Substitutions in a minibinder against a YCII-related domain

A proline in a target loop is the landmark of this site, with both interface helices of the starting binder converging on it. The target is a YCII-related domain-containing protein from Actinomycetes, and the site also spans a helix and several strands. Every structure and outcome here is computed, and none is measured.

Target: MTDYVFSFRVPADYAPNAETPAEWQAWFGELGPALVNIGHAVTEHAVLGEIGGAGSRFVAYSIVAAEDLDAALALAKDCPVLRVGGGVEVGPVMAVAGS

Starting binder: SIRKYEDNGVTLYYNDDGEVILEYEGIEIKLDLNEIKTDSIDKIFKKLAKKLFKRVEEVREKYGDEKASYLEIQYGFALARTYLLLKKAIEEEQ

Co-folded model of the target and the binder:
């Protein structure tokens, strides 16, 4: 088991969606014990330097436990941002003492 | 007693009388845990999501899509935190 940062982005022109708030709740509920830290949604974003392709905005992160990267990606497939043309970046992190 | 959770300007309160309050930028959404006992938790959370989205639409009309989209996602995370906390509280009362 390794902890993974899930970094969520939506399209730059993303508009609010009536179904998305409940979809976050449902997806986090489905993760169950794998959800290490629900994380935080930001209230705005800004960019310094180059961060790759244009046309998306960072909106939130979460920490999710998985056996490996492929398992983490499988858990991410149902996250709400993918349904609206956004994306999720996934990366493993080092275990933190005291957890 | 009153339990409090804050995340990026979103505040959730819970008390021993079964009241849960979501507060963000002057918007306040209230629910009653006794209603949760009489309705399925999923039904109650669909009602909450609809109420929160009405506020998102007000922000959208006044300030535009981008600002409203951040509020929408904030509310999604707030709903998820409330759901997980309520599940934990219900399980601990068995």
């Amino acid at each position: 088991m390794t902890d993974y940062v899930f970094s969520f982005r939506v399209p730059a022109d993303y508009a609010p969606n009536a179904e998305t708030p409940a979809e976050w709740q449902a997806w986090f509920g489905e993760l169950g014990p794998a959800l290490v830290n629900i994380g935080h949604a930001v209230t705005e974003h800004a960019v310094l330097g180059e961060i790759g392709g244009a046309g998306s905005r960072f909106v939130a992160y979460s920490i999710v436990a998985a056996e490996d990267l492929d398992a983490a990606l499988a858990l991410a497939k149902d996250c709400p941002v993918l349904r609206v043309g956004g994306g999720v970046e996934v990366g493993p992190v080092m275990a933190v003492a005291g957890s | 007693s009153i339990r409090k959770y804050e995340d990026n300007g979103v505040t959730l309160y819970y008390n021993d009388d079964g009241e849960v309050i979501l507060e963000y930028e002057g918007i306040e959404i209230k629910l009653d845990l006794n209603e949760i006992k009489t309705d399925s938790i999923d039904k109650i959370f669909k009602k909450l999501a609809k109420k929160l989205f009405k506020r998102v639409e007000e922000v959208r009309e006044k300030y535009g899509d981008e600002k409203a989209s951040y509020l929408e996602i904030q509310y999604g995370f707030a709903l998820a935190r409330t759901y997980l906390l309520l599940k934990k509280a219900i399980e601990e009362e068995q």

All substitutions are in the 94-residue binder. Each mutant is built on, and compared with, the best design so far, called the reference.

1. The binder bearing lysine in place of Phe77 and methionine in place of Leu79 is predicted to stick far worse than the reference. Both sit on helix 2, where Leu79 touches target Pro21 and Phe77 nestles among target Phe8, Trp24, Phe28 and Ile38. A charge probably suits that greasy pocket poorly, but the mutant gives no reliable complex to inspect.

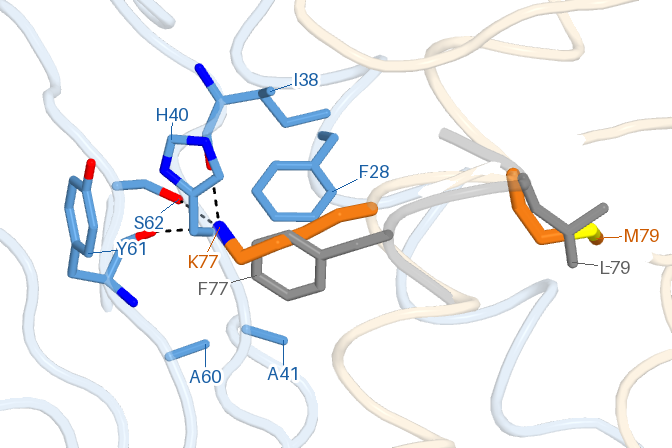
Lysine at 77 and methionine at 79 near target Phe28, Ile38 and His40, with old side chains gray, new ones orange and target residues blue. Only one of the repeated predictions is pictured each time, with dashes for its possible hydrogen bonds; the discussion ignores those that don't recur across predictions.

2. Here leucine in place of Ser69 and tryptophan in place of Ile73 lower predicted binding. Both larger helix 2 side chains reach target Val10, but the serine's hydrogen bond to target Arg57 disappears, as do contacts from binder Asp65, Glu66 and Ala68. The added bulk may unseat this end of the helix.

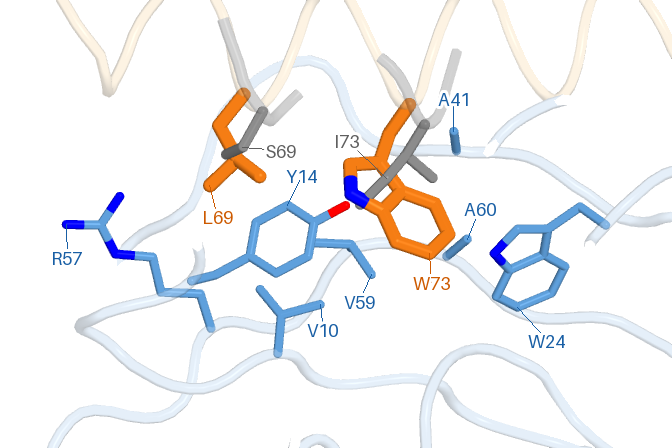
Leucine at 69 and tryptophan at 73 with target Val10, Tyr14, Trp24 and Arg57.

3. The mutant with phenylalanine in place of Glu72 and histidine in place of Arg81 is predicted to bind far worse. No trustworthy complex emerges. In the reference, these helix 2 residues supply hydrogen bonds: Glu72 to target Tyr14, Thr20 and the Asn17 backbone, and Arg81 to the target Gly39 backbone. Disturbing either could be costly.

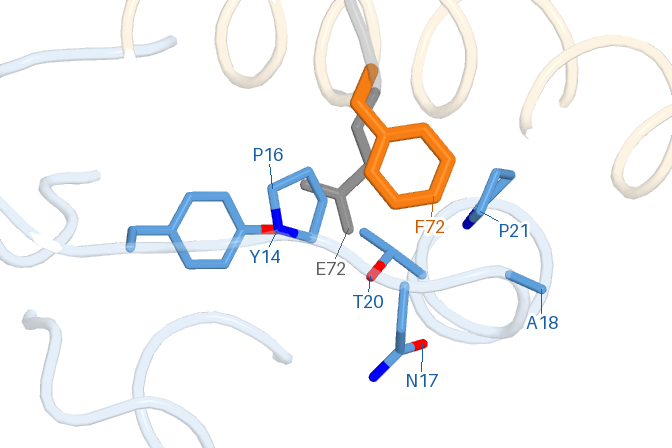
Phenylalanine at 72 beside target Tyr14, Pro16, Asn17 and Thr20.

4. Taken together, tryptophan in place of Phe53 and isoleucine in place of Glu72 appear to disfavor binding in the model. On helix 1, tryptophan covers target Pro16, Asn17 and Ala18 just as phenylalanine does. Isoleucine still touches target Pro16, Thr20 and Pro21 but cannot make the glutamate's hydrogen bonds, so it is the likelier cause.

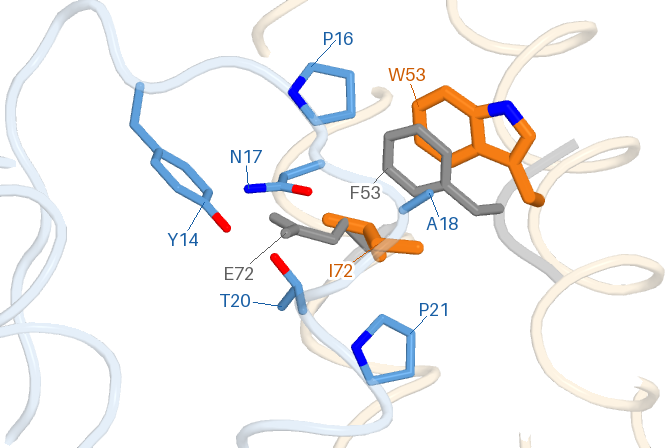
Tryptophan at 53 and isoleucine at 72 around target Pro16, Asn17 and Thr20.

5. Proline in place of Asp7 and alanine in place of Phe53 render the binder less potent, by prediction. Position 7, on strand 1, has no lasting target contact either way. Alanine is too short to cover the target's Pro16 loop, a plausible explanation, although proline could also strain the binder's strand.

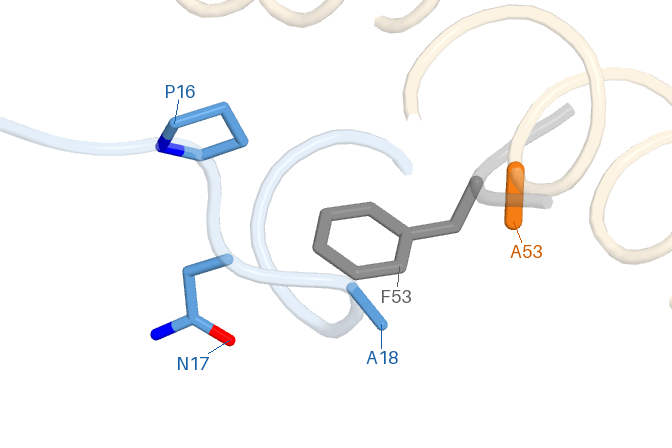
Alanine at 53 opposite target Pro16, Asn17 and Ala18.

6. With tryptophan in place of Tyr24 and arginine in place of Phe77, the binder is expected to stick far worse. Tyr24, on strand 3, makes no regular target contact. The mutant cannot be placed with confidence, and suspicion again falls on a positive charge aimed at a hydrophobic pocket.

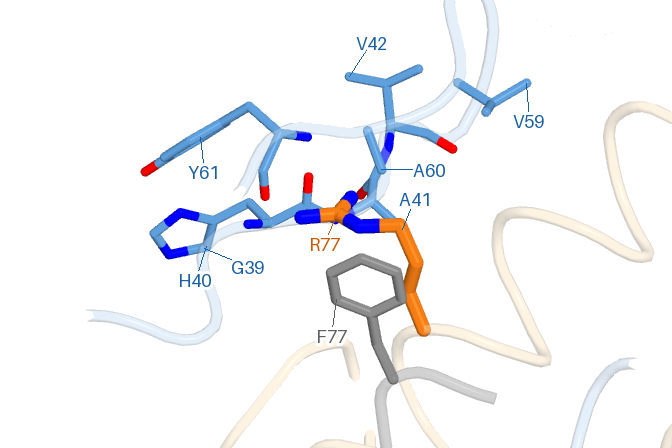
Arginine at 77, laid onto the reference pose, near target His40, Ala41 and Val59.

7. Here glutamate in place of Ala80 and tyrosine in place of Arg81 lower computed binding. Tyrosine keeps both the contact with target Ile38 and the hydrogen bond to the target Gly39 backbone. Glutamate trades target Gln25 for Ile38 while staying against Phe28, which may be uncomfortably oily company for a carboxylate. Binder Tyr83 also loses target Gln25.

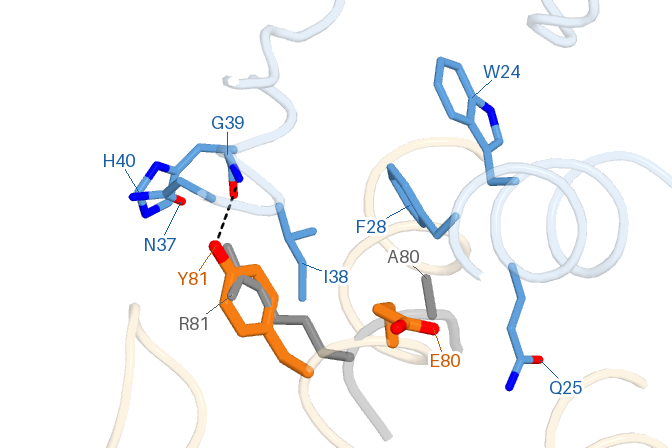
Glutamate at 80 and tyrosine at 81 with target Gln25, Phe28, Ile38 and Gly39.

8. The mutant with aspartate in place of Asn8 and lysine in place of Phe77 is computed to bind far worse, with no dependable binding geometry. Asn8, in a binder loop, only grazes target His40. Lysine at 77 has now given this result with different partners, which strengthens the case against it.

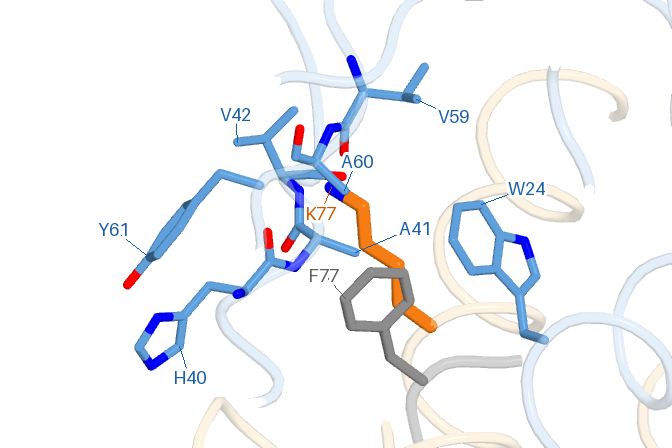
Lysine at 77, laid onto the reference pose, near target Trp24, His40 and Ala41.

9. As a pair, isoleucine in place of Ala49 and serine in place of Asp65 appear binding-neutral in the model. Isoleucine reaches from helix 1 to target Pro21 and Ala22, while serine on helix 2 keeps target Ala15 but releases Pro16. Binder Ile73 and Leu79 lose contacts too, so gains and losses may cancel.

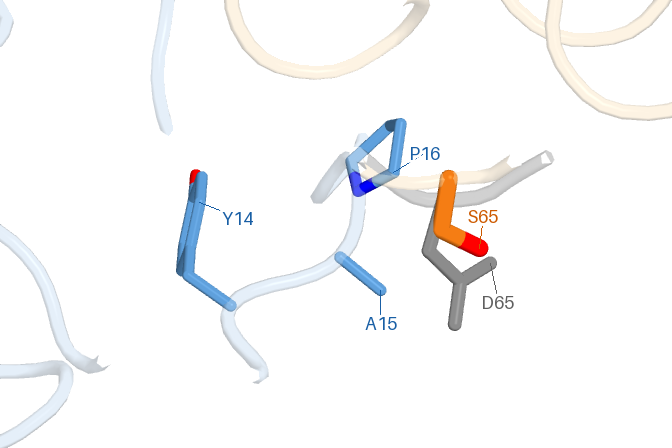
Serine at 65 beside target Tyr14, Ala15 and Pro16.

10. Isoleucine in place of Lys37 and glutamine in place of Arg60 leave the binder neither more nor less potent in the prediction. Loop position 37 stays off the target. On helix 1, glutamine rests against target Pro16 as arginine does, suggesting that this contact needs no charge. Neither substitution is kept.

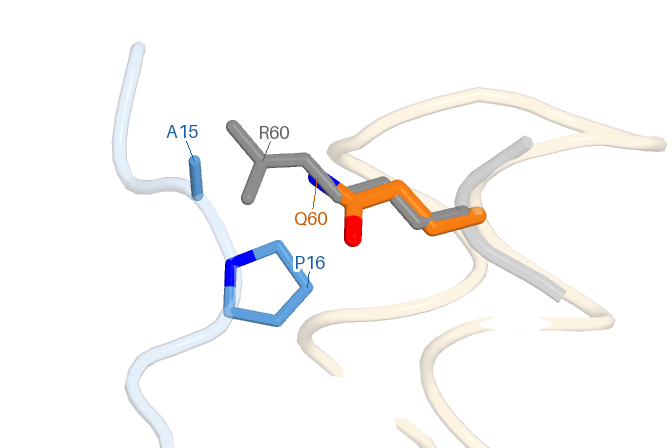
Glutamine at 60 next to target Ala15 and Pro16.

11. The binder bearing glutamine in place of Arg60 and glycine in place of Ala80 is predicted to stick better, and becomes the reference. Gln60 still meets target Pro16. Gly80 only brushes target Gln25 and Phe28, yet binder Leu79 gains target Gln25 and binder Tyr83 gains target Gly29. Removing a methyl may let the helices settle closer. Since glutamine looks neutral in mutant 10, glycine is the likelier contributor, though it is never tested alone.

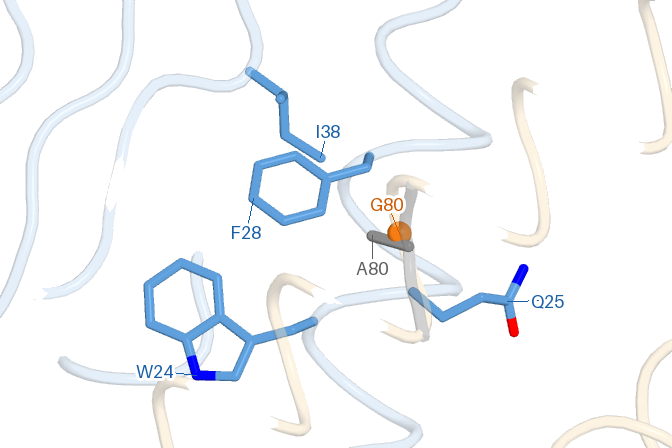
Glycine at 80 facing target Trp24, Gln25, Phe28 and Ile38.

12. Here tryptophan in place of Phe77 and asparagine in place of Tyr83 keep predicted binding steady, and the reference stands. Tryptophan occupies the same pocket and adds a hydrogen bond to the target Ile38 backbone. Asparagine, further along helix 2, loses target Gly29 and hardly reaches Gln25. The pocket seems to accept a larger aromatic, though a gain there could be masking a loss at 83.

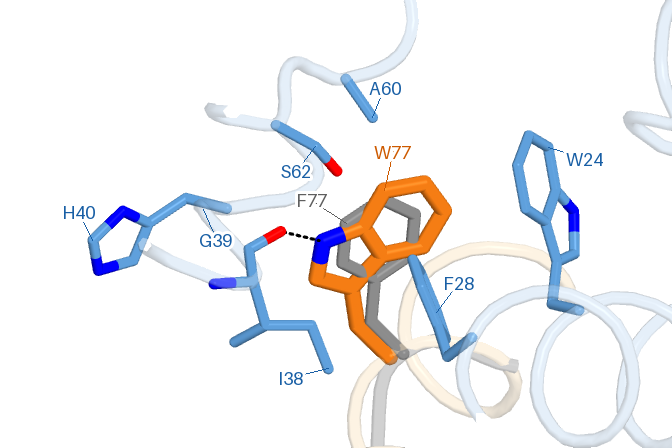
Tryptophan at 77 among target Trp24, Phe28, Ile38 and His40.

13. The mutant with tryptophan in place of Ser69 and serine in place of Glu72 is predicted to bind worse. Tryptophan reaches target Val10 and Ala12 and bonds to the Tyr14 backbone, but gives up the hydrogen bond to target Arg57. Serine at 72 retains only target Pro16. Even a new salt bridge from binder Glu66 to target Arg57 apparently cannot compensate.

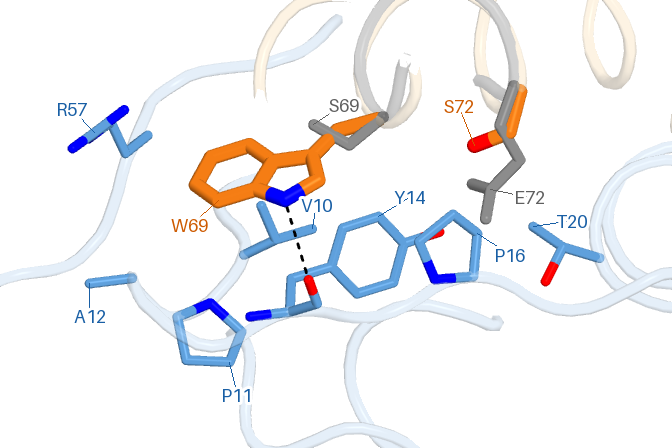
Tryptophan at 69 and serine at 72 with target Val10, Tyr14, Pro16 and Arg57.

14. Taken together, asparagine in place of Asp42 and leucine in place of Phe45 appear to favor binding in the model, and both enter the reference. On helix 1, position 42 remains clear of the target, and leucine touches target Gln25 as phenylalanine does. Binder Asp65 loses target Pro16. These contacts do not explain the gain.

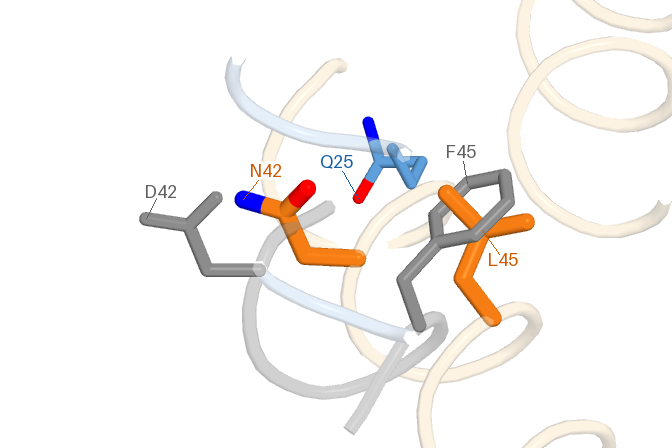
Leucine at 45 and asparagine at 42, shown with target Gln25.

15. Valine in place of Leu22 and alanine in place of Ser69 render the binder less potent, as computed. Position 22, on strand 3, is outside the interface. Alanine keeps target Tyr14 and Pro16 but has no hydroxyl for target Arg57, which binder Tyr70 also stops packing against. Leucine and tryptophan at 69 lose that hydrogen bond too, so their bulk is unlikely to be the whole story.

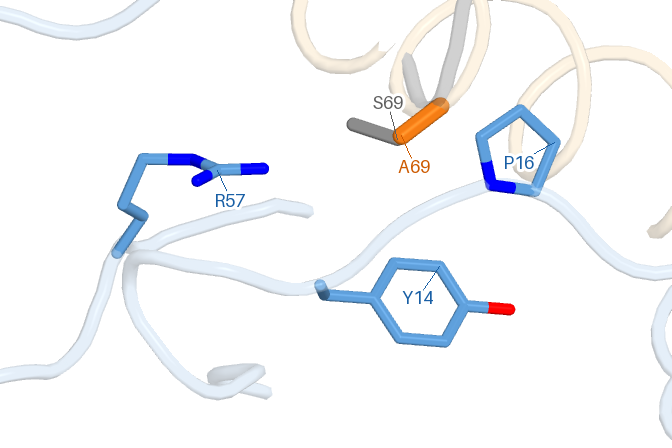
Alanine at 69 near target Tyr14, Pro16 and Arg57.

16. With lysine in place of Phe53 and leucine in place of Arg81, the binder is expected to stick worse. Lysine merely skims target Ala18, where the ring covers Pro16 through Ala18. Leucine keeps target Ile38 but loses the hydrogen bond to the Gly39 backbone. Either loss could account for the drop.

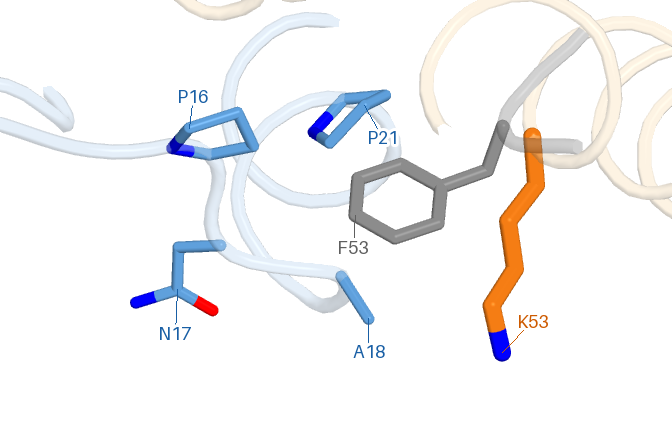
Lysine at 53 opposite target Pro16, Asn17 and Ala18.

17. Here aspartate in place of Phe53 and proline in place of Glu72 lower modelled binding. Aspartate leaves the target's Pro16 loop, making only glancing contact with Thr20 and Pro21. Proline touches target Pro16 alone, lacks the glutamate's hydrogen bonds and may distort helix 2. The loop thus loses partners on both binder helices.

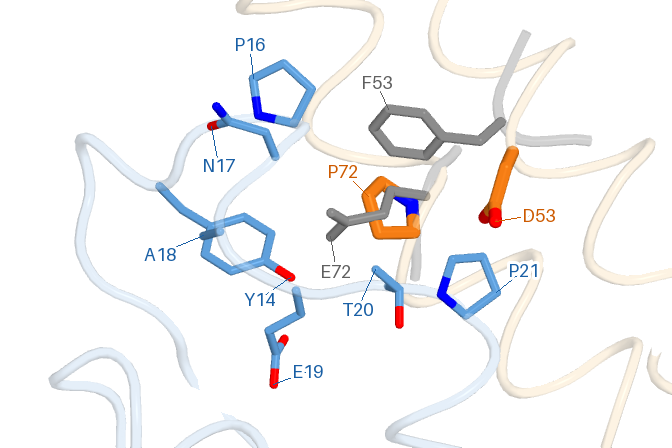
Aspartate at 53 and proline at 72 around target Tyr14, Pro16, Thr20 and Pro21.

18. The mutant with asparagine in place of Tyr70 and valine in place of Phe77 is expected to bind far worse. Tyr70 on helix 2 lies across target Val42 through His45, plus Arg57 and Val59. Asparagine hydrogen-bonds to target Arg57 and the Thr43 backbone but surrenders most of that surface. Valine reaches only target Phe28 and Ile38, so being hydrophobic seems insufficient without size.

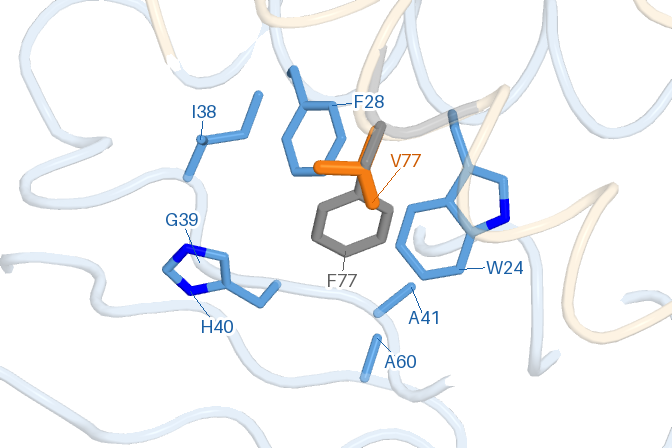
Valine at 77 with target Trp24, Phe28, Ile38 and His40.

19. In combination, asparagine in place of Glu72 and valine in place of Phe77 appear to disfavor binding strongly in the model. Asparagine keeps the hydrogen bond to the target Asn17 backbone but loses the one to Tyr14. Valine again misses target Trp24, His40, Ala41 and Ala60. With Tyr70 intact this time, the underfilled pocket looks like the common problem.

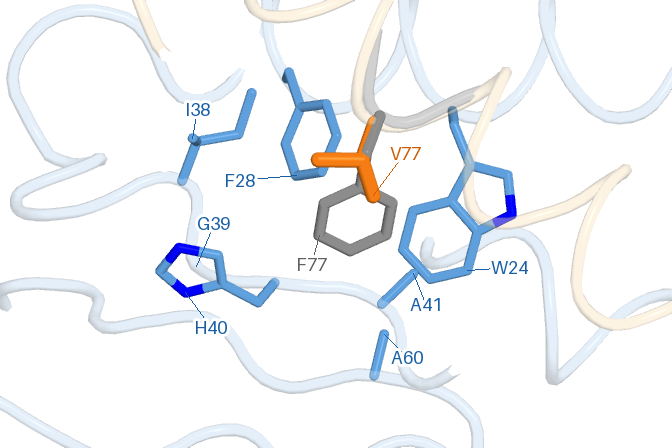
Valine at 77 facing target Trp24, Phe28, Ala41 and Ala60.

The best design overall is mutant 14, carrying Asn42, Leu45, Gln60 and Gly80. It is predicted to bind far better than the starting binder, with a confidently modelled interface.

Final binder: SIRKYEDNGVTLYYNDDGEVILEYEGIEIKLDLNEIKTDSINKILKKLAKKLFKRVEEVQEKYGDEKASYLEIQYGFALGRTYLLLKKAIEEEQ

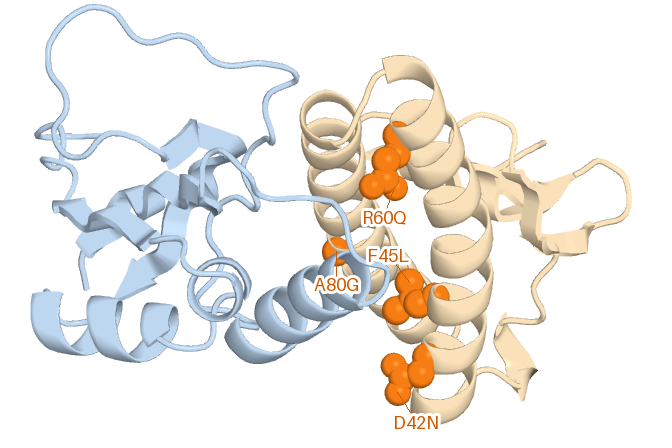
The final complex, with the target pale blue, the binder pale orange and side chains that differ from the start as orange spheres.

Because substitutions come in pairs, the lessons for individual positions are inferences. Above all, the predictions favor a large aromatic at binder position 77, against target Trp24, Phe28 and Ile38. Phenylalanine suits it and tryptophan seems tolerated, while lysine, arginine and valine accompany large predicted losses.

Around the target's Pro16 loop, the predictions favor an aromatic at binder 53 and glutamate at 72, hydrogen-bonded to target Tyr14 and the Asn17 backbone. Toward target Arg57, they favor the small hydroxyl-bearing Ser69 and the broad ring of Tyr70. Binder Arg81 is worth keeping for its bond to the target Gly39 backbone, and position 80 appears to do best with glycine. Positions 60 and 65 look more forgiving. Avoid charge at 77 or 80, shrinking the aromatics at 53, 70 and 77, and trading the hydrogen bonds at 69 and 72 for extra hydrophobic contact.